# Tuning a nanobody against a Halomonadaceae esterase

The target is an esterase from Halomonadaceae: MNDHANAVDNVLYLHGFNSHPGSAKAELTRRACEQARPRPRFIAPALSHHPGPAWQTAQEVMSTLTGRTMVIGSSMGGFLAMGLARTHDVASVVLINPAVDPLKIALERMGAEIEHVETGEMFVIDESFADALREQQAEVVNAERFLVLLGSEDEILDYRQALEMLEGSRFVINEGDDHGLSRYPELLSTVLAHGGLTLPEDFNPVP

The starting nanobody: EVQLVESGGGVVQPGGSLRLSCVASRITGDIDVMAWYRQTPGNQRDWLATIIDDGDTAYADSVKGRFTVSRDNAKNTVYLQMNSLRPEDTALYYCRDSTYDYWGQGTLVTVSS

Backbone model:
């Protein structure tokens, strides 16, 4: 009767493009995991802006995790989470406004110069960036493992692409919400439950 | 500036052991993911092992049971203990700071009779 065996042991959080593991959603997720029952291990690696090294890091960290893992990915981190779900033993996946076709965006922005928000390093969206995305693009498999959180007014990514590409997933469409998914705090209990975890009644989302 | 410096490479006979070191000149308190790779001429770098800030580790199948990654946070150093070395372990060995995607210059290991 006790379903403890279905609870994930680990939560792996993958942040988006030109973001960092201390972002608002990542920190909120960390706080939720710290108070969850049972309490999972939470890890959120810093990921390169470049999808090649970012994918390498995601795989490295995933390989250190023993037991059942829920992978949570935001935007570009969602693209990486989809890749891990295809290539590793991932128990469940949460996607937050995922970039399901980031190659198209990269090709449209070829040559753009961007400053890394954390390090100040300048980088360019170039052919190596696009090549890495081509190599990482994969069919979605076992979509039933996926919980997909979408804002219907996402100004960066057309949420309907996710509906098409992730058919068979559980969708939560947040009417009127944008790419930042401002309603994410209201979804935390649903996110944790997708990993077999319980958010306590007295959870404090404010840091 | 972040700098990774590998050392400990050399020539060793088959069945021998070496311990590689990787010293980092910068640590900021961020999540610290460190890895070892190796490269033979004309090939891409092969992942060998990863160690994360809480001490958890992972290994490639080709080295599991023979290689051990460890860390000494007081010295900002990561180690690769290599035992039961084989001629096919001959390579240039690199340390990677996976958090920031920095690489060292490499240290050469030659396993030869």
């Amino acid at each position: 009767m006790n379903d403890h065996a279905n609870a994930v042991d680990n939560v792996l959080y993958l942040h988006g493009f030109n973001s960092h593991p201390g972002s608002a959603k990542a920190e909120l997720t960390r706080r939720a995991c710290e108070q969850a029952r049972p309490r999972p291990r939470f890890i959120a690696p810093a990921l390169s802006h470049h999808p090649g090294p970012a994918w390498q890091t995601a795989q490295e960290v995933m390989s250190t995790l023993t037991g059942r893992t829920m992978v949570i990915g935001s935007s570009m981190g969602g693209f990486l989470a989809m890749g891990l779900a295809r290539t590793h033993d991932v128990a469940s996946v949460v996607l937050i406004n995922p970039a399901v076709d980031p190659l198209k965006i990269a090709l449209e922005r070829m040559g753009a110069e961007i400053e890394h928000v954390e390090t100040g390093e300048m980088f360019v969206i170039d052919e190596s960036f696009a090549d890495a995305l081509r190599e990482q693009q994969a069919e979605v498999v076992n979509a039933e493992r996926f919980l997909v959180l979408l804002g219907s007014e996402d100004e960066i990514l057309d949420y309907r692409q996710a509906l098409e590409m992730l058919e068979g997933s559980r969708f939560v469409i947040n009417e009127g919400d944008d790419h930042g998914l401002s309603r994410y705090p209201e979804l935390l209990s649903t996110v944790l439950a997708h990993g077999g975890l319980t958010l306590p009644e007295d959870f404090n989302p404010v840091p | 500036e972040v700098q990774l410096v590998e050392s400990g490479g050399g020539v060793v006979q088959p069945g021998g052991s070496l311990r590689l070191s990787c010293v980092a000149s910068r640590i900021t308190g961020d999540i610290d993911v460190m890895a070892w790779y190796r490269q033979t001429p004309g090939n891409q770098r092969d992942w060998l092992a990863t160690i994360i800030d809480d001490g958890d580790t992972a290994y490639a199948d080709s080295v599991k049971g023979r290689f051990t990654v460890s860390r000494d946070n007081a010295k900002n150093t990561v180690y690769l203990q290599m035992n039961s070395l084989r001629p096919e372990d001959t390579a240039l060995y690199y340390c990677r700071d996976s958090t920031y995607d920095y690489w060292g210059q490499g240290t050469l290991v030659t396993v030869s009779s």

Every structure and binding outcome here is a computed prediction, with no experimental backing.

## 1. Ala58 to Gly

The binder's Ala58, in CDR2, rests against the target's Ser63 and Thr64, both in a helix. Due to its replacement with Gly, the predicted interaction is reinforced, and this variant becomes the incumbent, the design on which further changes are made.

Gly58 only grazes those residues. Losing the methyl group may let the binder settle more comfortably against the helix.

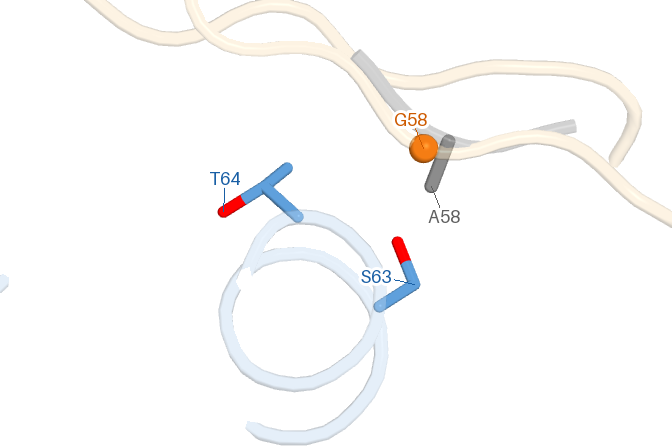
Ala58 to Gly, with the old side chain in gray, the new residue in orange and the target's Ser63 and Thr64 in blue. The close-ups each come from a single predicted structure, whose polar contacts are dashed; the text follows the consensus of the predictions, so the two can differ.

## 2. Arg96 to Lys and Ser98 to Thr

In CDR3, Arg96 forms a salt bridge with the target's Glu60 and hydrogen bonds to its Thr57 and Pro53 backbone. The binder's Ser98 hydrogen bonds to the same Thr57 and Glu60. Bearing Lys96 and Thr98, the binder is predicted to bind less strongly, so the incumbent stays.

The binder shifts: Lys96 only brushes target Thr57, Thr98 makes a backbone hydrogen bond with target Ala46, and framework Tyr37 stops packing against Glu60. Either substitution could have upset the polar network.

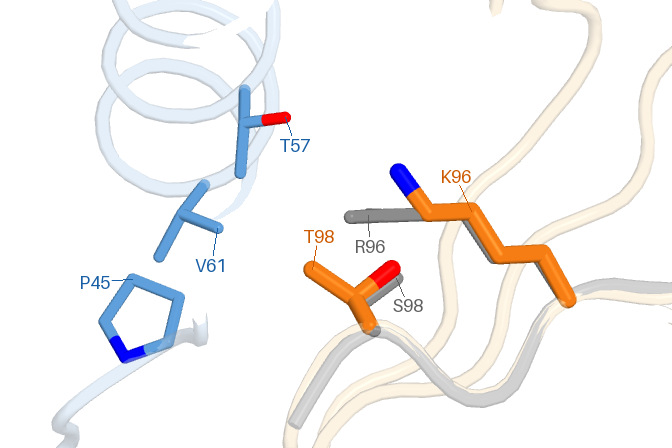
Arg96 to Lys and Ser98 to Thr near target Pro45, Thr57 and Val61, with the old binder laid onto the new pose.

## 3. Thr57 to Val and Asp101 to Tyr

The binder's own Thr57, in CDR2, lightly touches target Ser63 and Thr64, while Asp101 in CDR3 leans on target Pro53. When Val57 and Tyr101 are introduced into the incumbent, predicted binding declines sharply, and both are dropped.

No reliable bound arrangement emerges. Trading a small acid for an aromatic ring is the more drastic change, but the two effects cannot be separated.

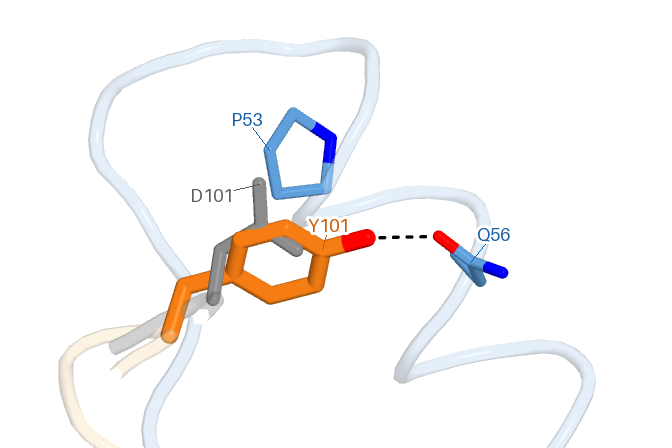
Asp101 to Tyr beside the target's Pro53 and Gln56.

## 4. Asp101 to Ser

Here Asp101, which sits against target Pro53, changes alone. Our calculations indicate that Ser strongly disfavors complex formation, so Asp stays.

Ser101 still packs against Pro53, although framework Trp47 loses its packing with target Glu60. These contacts hardly explain so large a drop. Perhaps the negative charge helps organize CDR3 for binding.

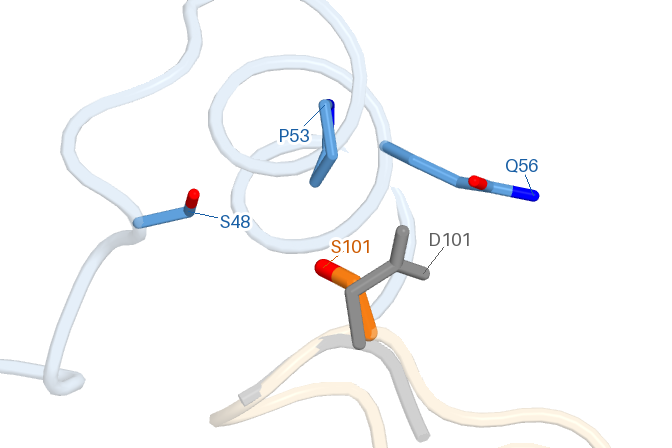
Asp101 to Ser with target Ser48, Pro53 and Gln56.

## 5. Thr50 to Ser

Thr50 in CDR2 nestles against the target's Glu60 and Thr64. Relative to the incumbent, the Ser variant is expected to bind far worse, and it is set aside.

The binder can no longer be placed with confidence. Serine keeps the hydroxyl but lacks threonine's methyl group, which suggests that the methyl fills space against the helix or holds the hydroxyl in a useful orientation.

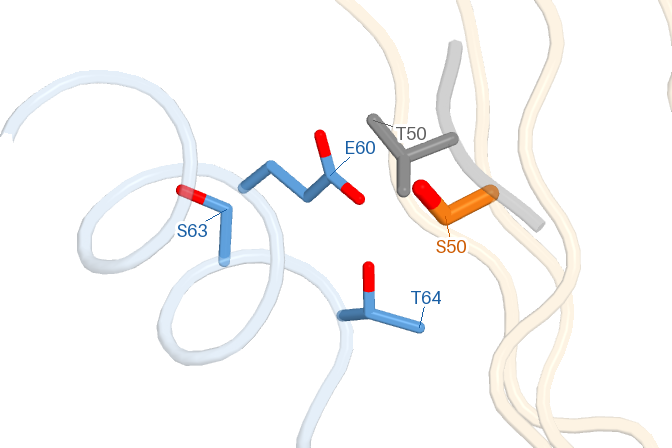
Thr50 to Ser facing target Glu60, Ser63 and Thr64.

## 6. Asp56 to Trp

Asp56 in CDR2 lies against Arg41, on a target strand, and forms a salt bridge with it. Due to the change to Trp, the modelled interaction is severely undermined, and the incumbent stands.

The calculation finds no convincing complex. The substitution removes a charge, but the likelier problem is fitting a large, rigid indole ring into this spot.

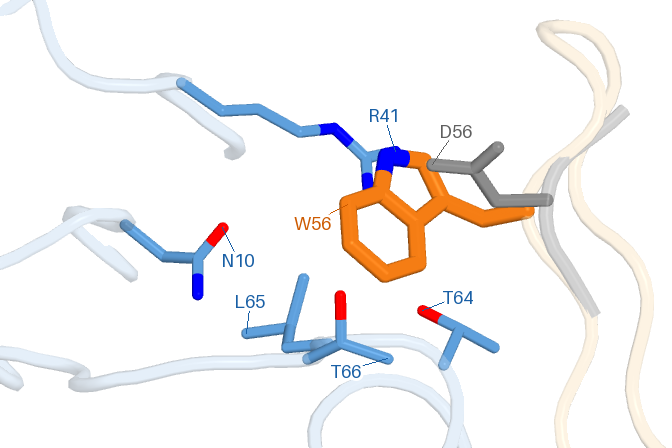
Asp56 to Trp, laid onto the earlier design's pose, near target Arg41, Thr64 and Leu65.

## 7. Thr99 to Ser

Thr99 in CDR3 makes glancing contact with Ala46, in a target loop. Bearing the Ser substitution, the binder is predicted to bind more strongly. This is the new incumbent, carrying Gly58 and Ser99.

Ser99 lightly touches target Ala46, Leu47 and Ser48. A smaller, unbranched side chain may lie more easily along the loop, though such faint contacts offer only a partial explanation.

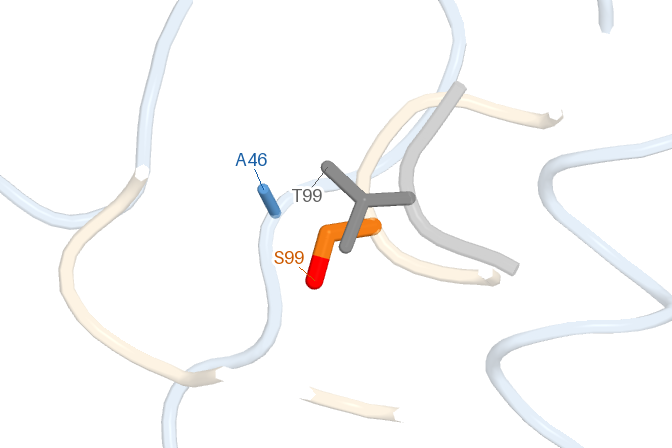
Thr99 to Ser next to the target's Ala46.

## 8. Gly58 to Leu

Gly58 in CDR2 just reaches the target's Ser63 and Thr64. When Leu is introduced here, predicted binding declines steeply, so Gly is retained.

The variant has no well-defined position on the target. Since even alanine fares worse than glycine, the backbone probably passes too close to the helix to leave room for leucine.

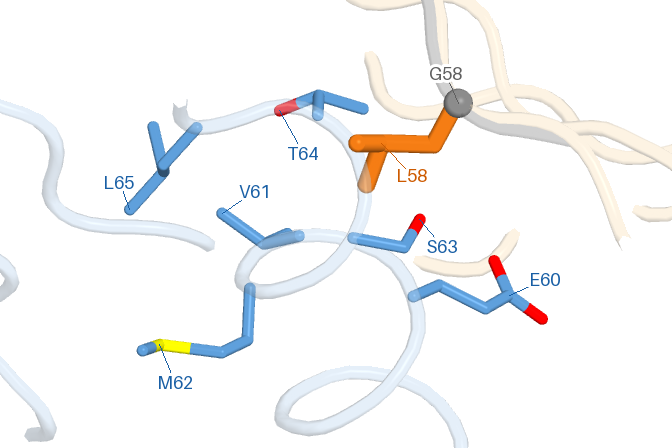
Gly58 to Leu, laid onto the earlier design's pose, beside target residues Glu60 through Leu65.

## 9. Ile52 to Glu

In the incumbent, Ile52 of CDR2 skims target Arg41, Ile43 and Thr64. Our calculations indicate that Glu heavily disfavors complex formation, and it is not kept.

An acid near Arg41 might look attractive, yet no dependable binding mode appears. Glutamate may be costly to bury beside the nonpolar Ile43, and it adds charge to a binder loop that already holds Asp54 and Asp56.

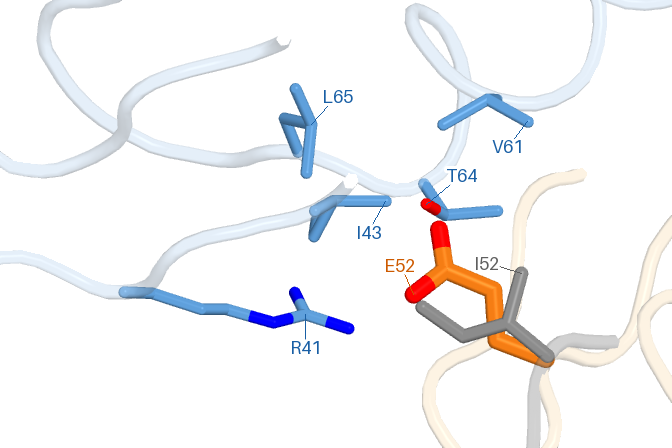
Ile52 to Glu, laid onto the earlier design's pose, among target Arg41, Ile43, Val61, Thr64 and Leu65.

## 10. Arg96 to His

Arg96 ties CDR3 to the target's Pro53 backbone, Thr57 and Glu60. Relative to the incumbent, the His variant is predicted to bind far worse, so Arg remains.

His96 makes only marginal contact with Glu60, without the salt bridge or hydrogen bonds. Histidine is shorter and mostly uncharged, so it probably cannot span the helix surface as arginine does.

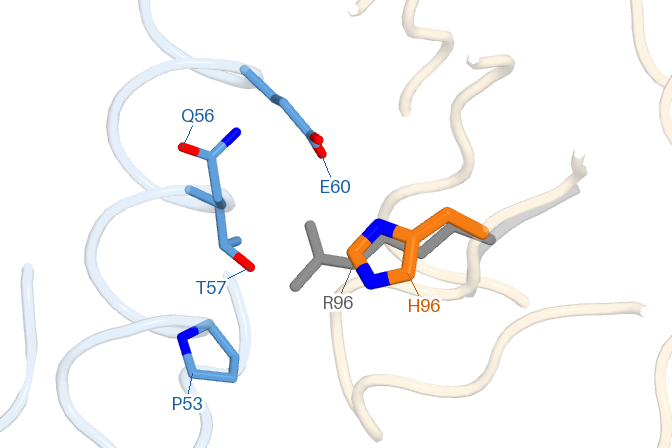
Arg96 to His opposite target Pro53, Gln56, Thr57 and Glu60.

## 11. Thr57 to Pro

The binder's Thr57 sits at the fringe of the interface, brushing target Ser63 and Thr64. Due to the switch to Pro, the computed interaction is undermined, and the incumbent is unchanged.

Pro57 grazes Thr64 alone. The binder's Ile52 gains packing against target Val61 and Thr64, while its Asp56 loses hold of target Arg41. Proline restricts the backbone and removes an amide hydrogen, which may distort CDR2.

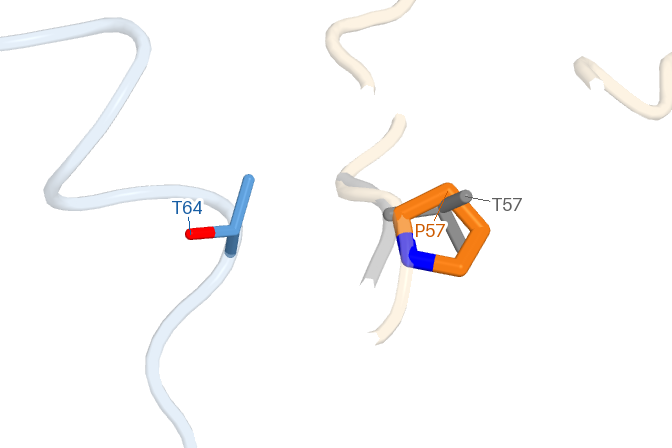
The binder's Thr57 to Pro beside target Thr64.

## 12. Asp56 to Gly

The binder's Asp56 packs and pairs with target Arg41, and Gly removes that side chain altogether. Bearing this substitution, the binder is predicted to bind with about the same strength. The incumbent keeps Asp.

Gly56 scarcely contacts target Arg41 and Thr64, but binder Tyr37 and Ile52 gain packing against target Gln56 and Ile43, respectively. The salt bridge seems dispensable, or at least easily offset, which points to bulk as tryptophan's problem.

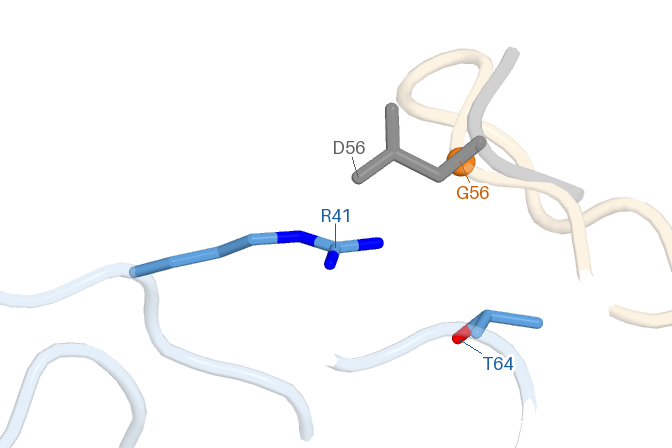
Asp56 to Gly with the target's Arg41 and Thr64.

## 13. Thr57 to Ala and Tyr100 to His

Both binder residues are peripheral: Thr57 in CDR2 skims target Ser63 and Thr64, and Tyr100 in CDR3 skims target Ala46 and Glu118. When Ala57 and His100 are introduced, predicted binding improves. They join Gly58 and Ser99 in the new incumbent.

Ala57 keeps the same light contacts, and His100 has no consistent partner on the target. The contacts do not explain the gain, and neither substitution can be credited alone.

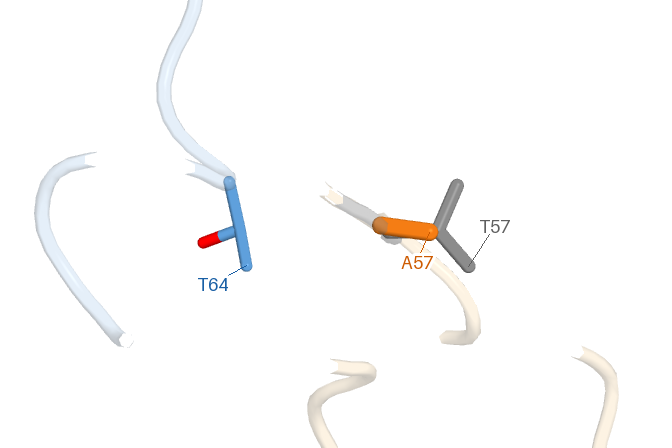
The binder's Thr57 to Ala near target Thr64.

## 14. Gly58 to Glu

The binder's Gly58 lies just within reach of target Ser63 and Thr64. Our calculations indicate that Glu strongly disfavors complex formation, so Gly stays.

No credible docked structure results. With both a nonpolar and a charged side chain faring badly here, size is the likely common cause, though repulsion from target Glu60 could add to it.

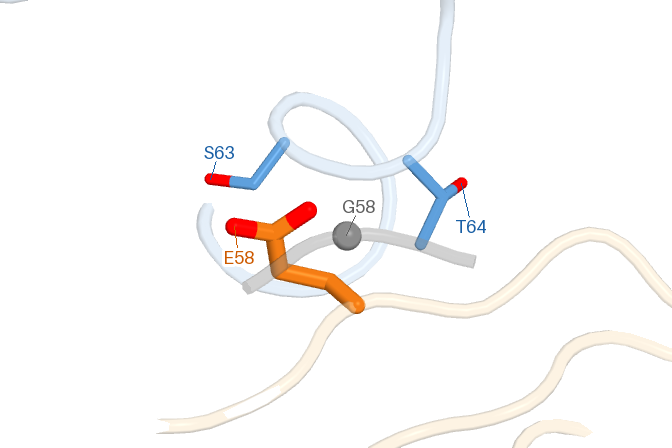
Gly58 to Glu alongside target Ser63 and Thr64.

## 15. Asp54 to Pro and Arg96 to Gly

Asp54 in CDR2 forms a salt bridge with target Arg41, while Arg96 in CDR3 engages target Pro53, Gln56, Thr57 and Glu60. Relative to the incumbent, the variant with Pro54 and Gly96 is expected to bind far worse, and it is discarded.

Neither new residue holds a steady contact. The binder moves, its Tyr37 leaving Glu60 and its Arg26 and Asp32 forming salt bridges with target Glu118 and Arg30, respectively. Variant 10 suggests that losing Arg96 could be enough, but Pro54 may contribute.

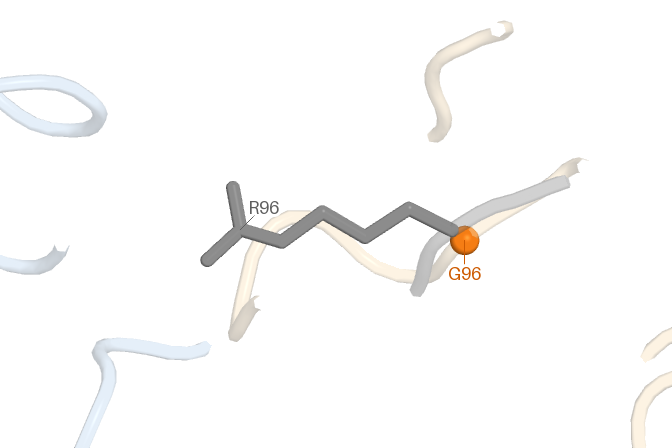
Arg96 to Gly, with the old binder laid onto the new pose and no target residue close enough to draw.

## 16. Ile52 to Leu

Ile52 in CDR2 now rests against target Arg41. With Leu in its place, the predicted interaction is essentially undisturbed, and the incumbent keeps Ile.

Leu52 packs against target Thr64 instead. Taken with the glutamate result, this suggests that a medium-sized nonpolar side chain matters more than its exact partner.

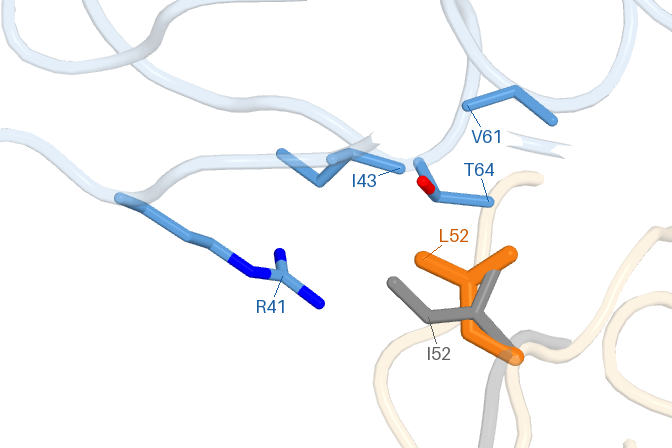
Ile52 to Leu among target Arg41, Ile43, Val61 and Thr64.

## 17. Asp101 to Asn

Asp101 in CDR3 leans on target Pro53, and Asn offers a similar shape without the charge. Bearing this substitution, the binder is predicted to bind less strongly, so Asp is retained.

Asn101 still packs against Pro53, leaving the loss unexplained by contacts. Both Asn and Ser fall short of Asp, which hints that the negative charge matters, perhaps by steadying the binder's Arg96.

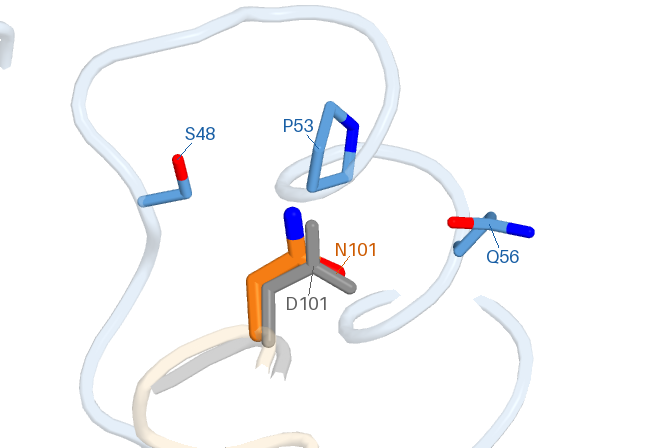
Asp101 to Asn with target Ser48, Pro53 and Gln56.

## 18. Asp56 to Glu

Asp56 in CDR2 packs against target Arg41 and pairs with its charge. When the longer Glu is introduced into the incumbent, predicted binding holds roughly steady, and the change is not adopted.

Glu56 keeps the packing but loses the salt bridge. As with glycine, this suggests that the charge pair adds little.

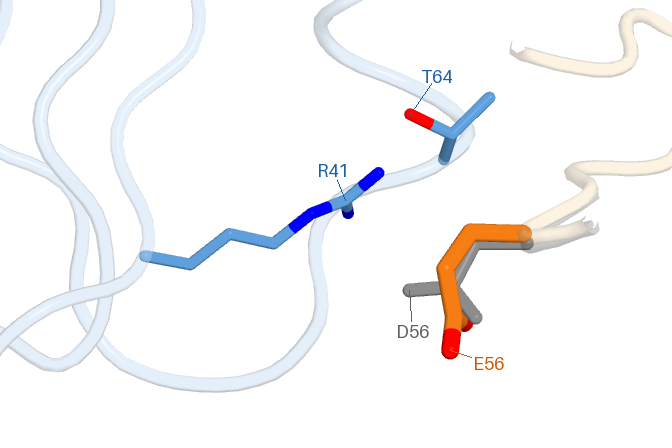
Asp56 to Glu beside target Arg41 and Thr64.

## What this target wants from a binder

The best design overall is variant 13: EVQLVESGGGVVQPGGSLRLSCVASRITGDIDVMAWYRQTPGNQRDWLATIIDDGDAGYADSVKGRFTVSRDNAKNTVYLQMNSLRPEDTALYYCRDSSHDYWGQGTLVTVSS

It carries Thr57 to Ala, Ala58 to Gly, Thr99 to Ser and Tyr100 to His. Its interface is modelled with confidence, and it is predicted to bind far better than the starting nanobody.

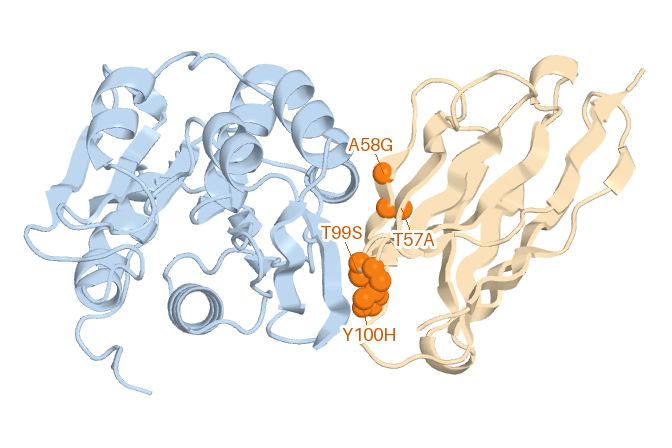
The whole final complex, with the target in pale blue, the binder in pale orange and the side chains that differ from the start as orange spheres.

The predictions favor a binder that grips the target's helix from Pro53 to Thr64, with a polar network centered on Glu60. The binder's Arg96 supplies reach and positive charge, while its Tyr37, Thr50 and Ser98 offer hydrogen bonds to that glutamate. Thr is strongly preferred to Ser at position 50, and Asp beats the neutral residues tried at 101. The binder's Val33 and Trp47 add packing, though neither is varied.

Around this core, the predictions favor small binder residues: Gly at 58 and Ser at 99, with Ala57 and His100 supported only as a pair. Near target Arg41, binder position 52 suits a nonpolar Ile or Leu, and position 56 accepts Asp, Glu or Gly. The binder's Asp54 also pairs with Arg41 but is never changed alone.

The changes to avoid in the binder, by these predictions, are large side chains at 58, tryptophan at 56, an acid at 52, proline at 57, and giving up Thr50, Arg96 or Asp101.